Side-chain swaps in a minibinder against phosphoribosylglycinamide formyltransferase

The target is phosphoribosylglycinamide formyltransferase from Sphingomonadaceae.

Target sequence: MAKKRVAVLLSGRGTNFAALLFASRAAGCPYEIVMVISDVADAAGLNIARAEDVAVFTPTADDKALFEAEVNRLLVHAQIDVIALAGFMRILSGGFVERWEGKILNIHPSLLPKYKGLRTHARAMIDGESHTGASVHLVTAKLDDGPVLGQTPVAIIPGEDVVALADRVLVAEHELYPRVLAAFCAP

Starting binder sequence: VKKSFADRLADFVLLFISGDDDFDDDFDDDFDDELEGLPDLRRGWRRLKKHGIPRPYRGLFRFMARFAR

Predicted structure:
Amino acid sequence: MAKKRVAVLLSGRGTNFAALLFASRAAGCPYEIVMVISDVADAAGLNIARAEDVAVFTPTADDKALFEAEVNRLLVHAQIDVIALAGFMRILSGGFVERWEGKILNIHPSLLPKYKGLRTHARAMIDGESHTGASVHLVTAKLDDGPVLGQTPVAIIPGEDVVALADRVLVAEHELYPRVLAAFCAP
Amino acid sequence: VKKSFADRLADFVLLFISGDDDFDDDFDDDFDDELEGLPDLRRGWRRLKKHGIPRPYRGLFRFMARFAR
Repeated sequence: MAKKRVAVLLSGRGTNFAALLFASRAAGCPYEIVMVISDVADAAGLNIARAEDVAVFTPTADDKALFEAEVNRLLVHAQIDVIALAGFMRILSGGFVERWEGKILNIHPSLLPKYKGLRTHARAMIDGESHTGASVHLVTAKLDDGPVLGQTPVAIIPGEDVVALADRVLVAEHELYPRVLAAFCAP
Repeated sequence: VKKSFADRLADFVLLFISGDDDFDDDFDDDFDDELEGLPDLRRGWRRLKKHGIPRPYRGLFRFMARFAR
């Protein structure tokens, strides 16, 4: 069976990318990671990609439209089926999102639709929530508003600091994202 | 002899991610035993353990161990 061709976009450390890549190498995985693209030339996650012989691209255009044109060119040339955002910090234009409608996944550190945007765990703690978590969703033109494909709740421990909570959520993300991406790419 | 994914990840962390290591002794004792039967992961983990493991990469090894089983 032909695997779905995945491009990962990242801006930083790339631990979710590493989790996706590790899972992709299991027998029967329905996706393969073809390339990694970053808006940050020295993003640490790119070194993981290089060590694993995954093609790396760092488009240099500062202009948003030129950056996205180069990304689109790379994706089309490589016949990418699915775009996985994994710590990618740029907001994609409406035009780019429409071109790839239904093919862009993102992981967000909240139980969407709750706590869209930034500082999700801090806001959940301030509001006295018993749980936070992570969601994998399709990207649409509205920030953090696309269909949720999977979620993992993470209990908030009274009195813990937000850094400790974020670390526990990150562990949950590493399990969630490969599972959801594989399910999404399955025949 | 080819390096495993875990060995290459350890090489990366040791070379590029240094400095502020936050290390939990109780965590390390139990997890090493959990890697029995997974020699590539155990070797990579032990290499990182000598130098401290940055928080974002601790969970990654747990994921890899659970996934490999």

All structures and binding effects described here come from computation rather than measurement.

1. The first mutant is F12->K + F63->Y, in binder helices 1 and 4. The starting design has no reliable placement on the target, so neither phenylalanine has known partners. Introduced together, the swaps produce a loss in predicted binding. The mutant is also unplaced, leaving no contacts to explain the result.

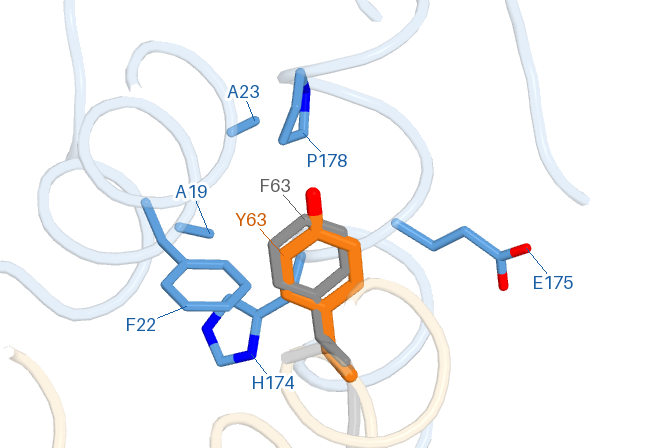
F63->Y near target A19, F22, H174 and E175, with the old side chain gray, the new one orange and target residues blue. In every panel, a dashed line is a polar contact in that particular model; the description keeps to bonds found in a majority of the models.

2. M64->A shortens a helix 4 side chain whose partners are likewise unknown. Binding drops, per the model. The pose remains uncertain, and the cause cannot be traced.

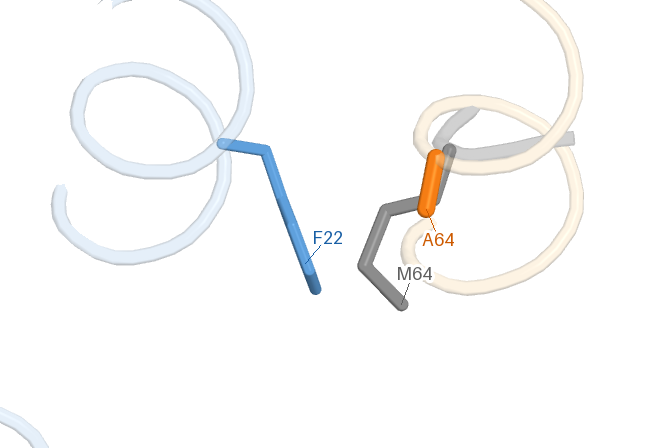
M64->A beside target F22.

3. G44->A + G59->Q replaces glycines in helices 3 and 4, neither with assignable contacts. Predicted affinity improves, and this mutant becomes the incumbent. A pose now emerges, with binder Q59 lying against target D167, L170 and V171, and binder A44 making no lasting contact. Glutamine adds packing surface, and removing glycines may steady both helices, but the two contributions cannot be separated.

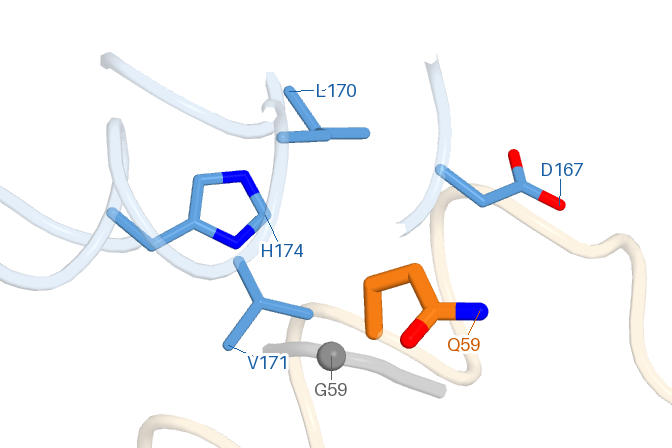
G59->Q with target D167, L170, V171 and H174.

4. F16->L + P56->I alters a helix 1 residue resting on target N47 and a helix 4 residue resting on target R13. Relative to the incumbent, the pair seems to strongly disfavor complex formation in the model. The pose becomes unreliable. Leucine may cover less surface than the aromatic ring, or proline may be needed to shape the start of its helix.

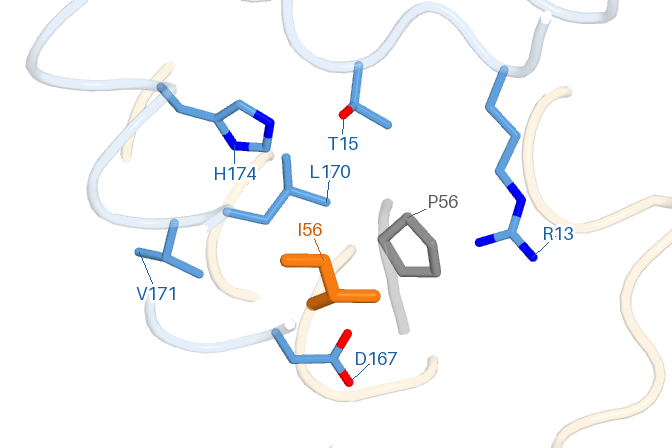
P56->I with target R13, T15, D167 and L170.

5. Q59->M changes the residue lying against target D167, L170 and V171. It produces a gain in predicted binding and is carried forward. Methionine keeps all three partners, while elsewhere binder D20 loses its salt bridge to target R13. A flexible nonpolar chain probably suits the target's leucine and valine better than an amide does.

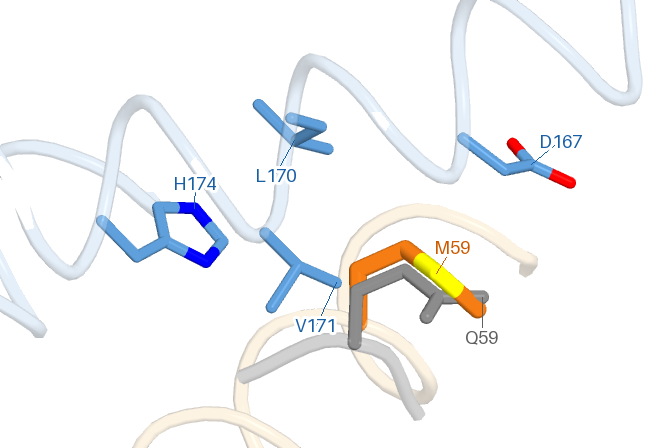
Q59->M with target D167, L170, V171 and H174.

6. V13->I + M64->A combines a helix 1 position without steady target contact and the methionine that now leans on target F22. Modelled binding holds roughly steady, and the incumbent stays. Binder A64 still reaches target F22, but the pose shifts. Binder L9 also meets that ring, K2 pairs with target D53, and R8 bonds to the backbone of target A51 while moving away from target R25. Binder F5 leaves target A18 and L21, so gains and losses may cancel.

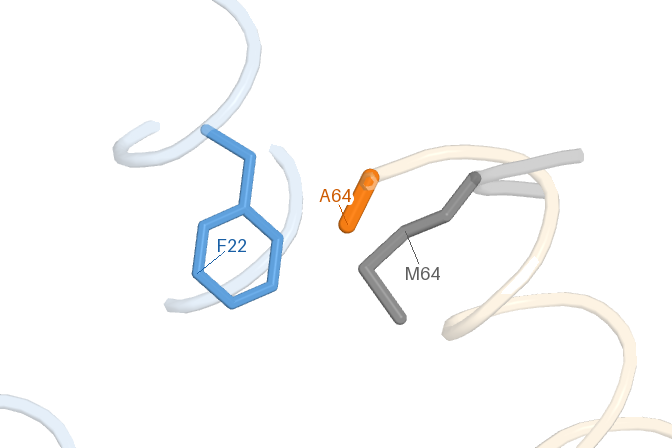
M64->A beside target F22.

7. F63->R + F67->R puts charges in place of two helix 4 rings. The first touches target A19, H174 and E175, and the second target F22, A23 and A26. Predicted affinity worsens sharply, and no dependable pose remains. Although target E175 offers an opposite charge, this surface is largely nonpolar, and burying arginine against it is probably costly.

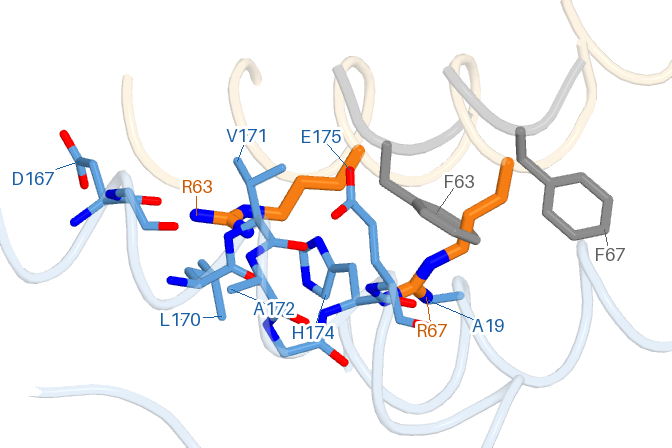
F63->R + F67->R overlaid on the earlier pose, with target A19, V171, H174 and E175.

8. The next mutant is R8->N + R62->M. Binder R8, in helix 1, packs and forms a salt bridge with target E52, close to the like charge of target R25. Binder R62, in helix 4, touches target V171. Against the incumbent, the pair appears to strongly disfavor the modelled complex. The binder can no longer be placed. Neutral asparagine cannot keep the salt bridge, a plausible cause, though the second swap may share responsibility.

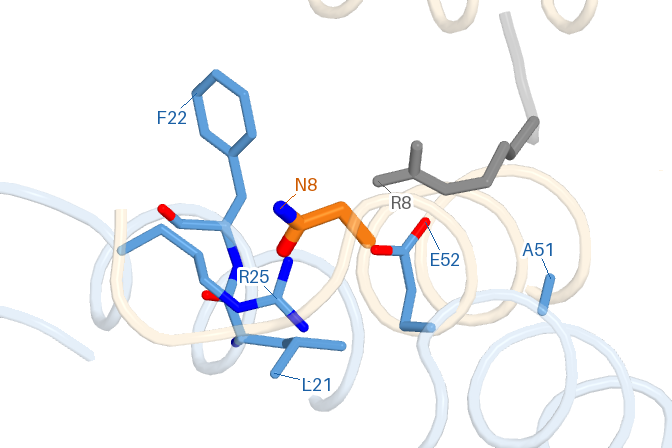
R8->N overlaid on the earlier pose, with target R25, A51 and E52.

9. M64->A is now made alone in the incumbent, where the methionine contacts target F22. It produces a large loss in predicted binding, and the pose becomes uncertain. Reduced packing may contribute, but alanine is tolerated alongside V13->I, so its cost evidently depends on the rest of the binder.

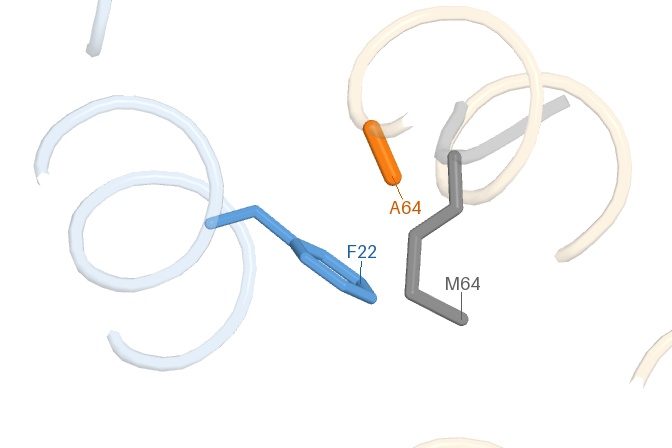
M64->A beside target F22.

10. R8->K keeps the positive charge that pairs with target E52 near target R25. Computed binding drops. Lysine retains the salt bridge, packs against target A51 and hydrogen-bonds to its backbone, but no longer packs against target E52. Charge alone seems insufficient, and arginine's broad, flat end may fit this glutamate better.

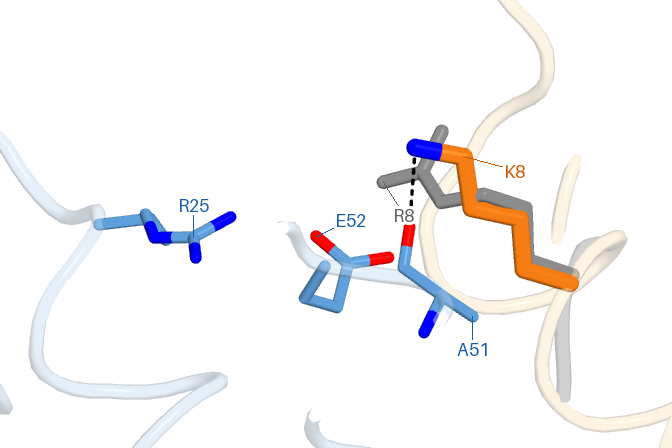
R8->K with target R25, A51 and E52.

11. L38->E + M64->A joins a loop swap, at a position with no steady target contact, to the shortening of the methionine on target F22. Predicted affinity improves, and both swaps enter the incumbent. Binder E38 stays off the target and A64 still touches target F22. In the shifted pose, binder L9 meets target F22, F12 meets target A18, and K2 pairs with target D53. Binder F5 leaves target A18 and L21, and R8 loses its packing on target E52. Since M64->A alone fares badly in the same background, the glutamate makes the difference here, perhaps through the binder's own fold.

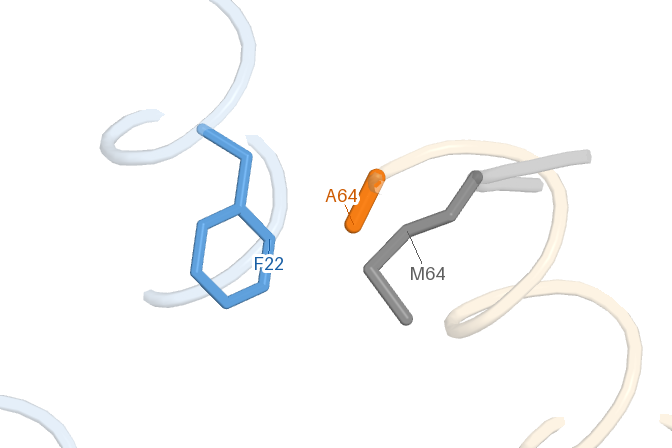
M64->A beside target F22.

12. I17->R changes a binder loop residue with no persistent target contact. Relative to the incumbent, it seems to favor the predicted complex, and it is retained. Arginine makes no steady contact either, and the salt bridge between binder K2 and target D53 disappears. The contacts do not explain the gain, although a charged residue may suit this loop better if it is exposed.

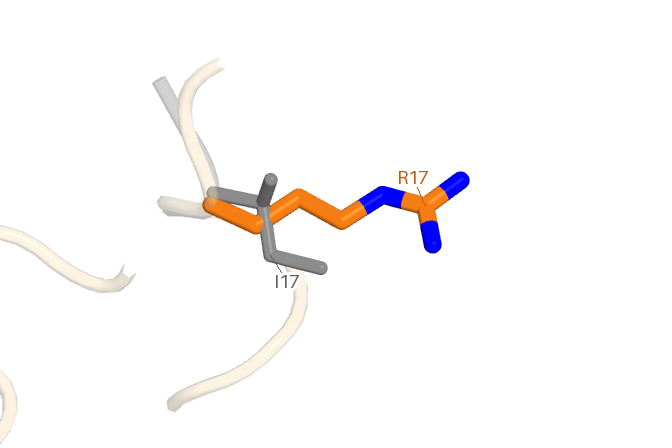
I17->R, with no target residue close enough to be drawn.

13. F5->H + F12->V replaces two helix 1 rings, the first on target F22 and E52, the second on target A18 and I48. The pair produces a large loss in predicted binding. Binder H5 has no stable partner, and V12 touches target F22, I48 and E52. Binder L15 and F16 gain contact with target I48, while R8, F16 and L60 lose their packing on target A51, A44 and T15, respectively. The smaller side chains probably let the helix settle into a poorer fit.

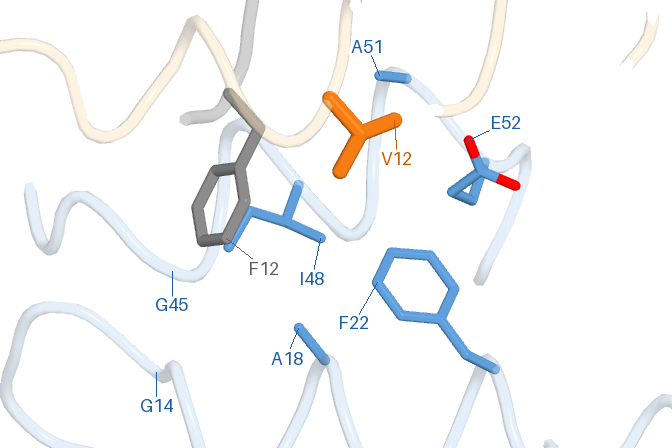
F12->V with target A18, F22, I48 and E52.

14. P56->E + F63->M alters the helix 4 proline, now on target D167 and L170, and the ring spanning target A19, A23, E175 and P178. Binding falls steeply, per the model, and no trustworthy pose survives. Glutamate may be repelled by target D167, and methionine lacks the ring's broad face, so either swap could be responsible.

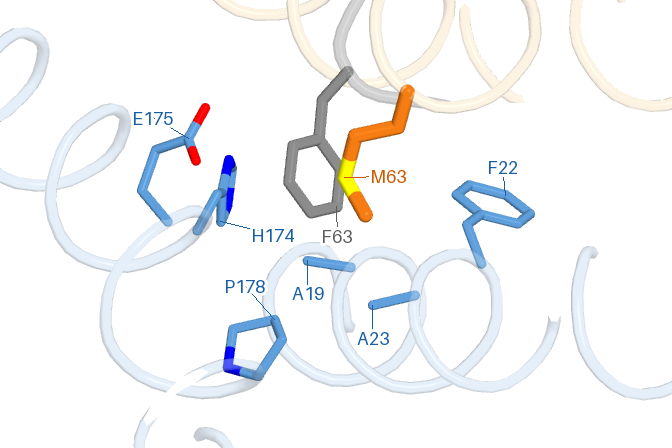
F63->M overlaid on the earlier pose, with target A19, A23, E175 and P178.

15. M59->K + F67->L changes the helix 4 residues touching target V171 and target F22, A23 and A26, respectively. Predicted affinity worsens greatly, and the binder's placement becomes uncertain. Lysine brings charge to a nonpolar contact and leucine gives up aromatic surface, but their effects are not separated.

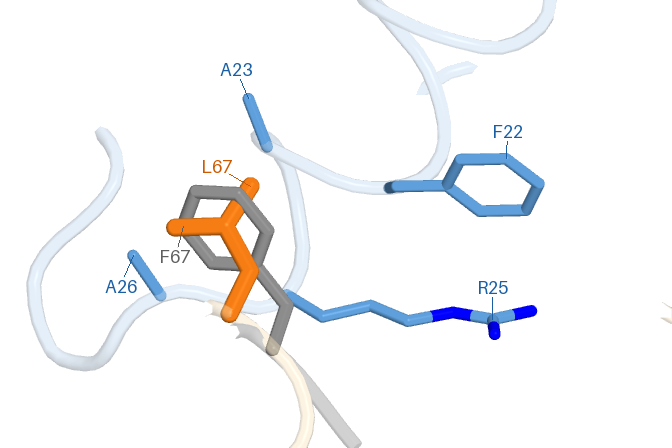
F67->L overlaid on the earlier pose, with target F22, A23, R25 and A26.

The best design is mutant 12, which carries I17->R + L38->E + G44->A + G59->M + M64->A. It is predicted to bind far better than the start, with a well-defined interface.

Final binder sequence: VKKSFADRLADFVLLFRSGDDDFDDDFDDDFDDELEGEPDLRRAWRRLKKHGIPRPYRMLFRFAARFAR

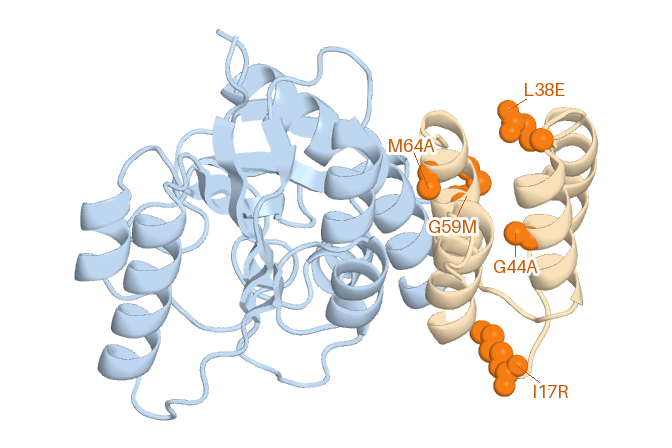
The final complex, with the target pale blue, the binder pale orange and side chains that differ from the start as orange spheres.

The predictions favor a largely nonpolar face formed by binder helices 1 and 4. Binder F5, L9, A64 and F67 surround target F22, while F12 covers target A18 and I48, F16 reaches target R13, T15 and A44, and L60 and F63 share target A19. The phenylalanines appear worth keeping, although they were replaced only in paired swaps. Binder position 59 prefers methionine to glutamine against target V171, and proline is the best-supported choice at 56, beside target D167 and L170.

Polar contacts complete the interface. Binder R8, preferred over lysine, pairs with target E52, R66 pairs with target E175, and Y57 hydrogen-bonds to target R13. Away from the target, the predictions favor charged residues at binder loop positions 17 and 38. They argue against adding charge to the nonpolar face, shrinking its rings, or shortening binder M64 without a compensating swap.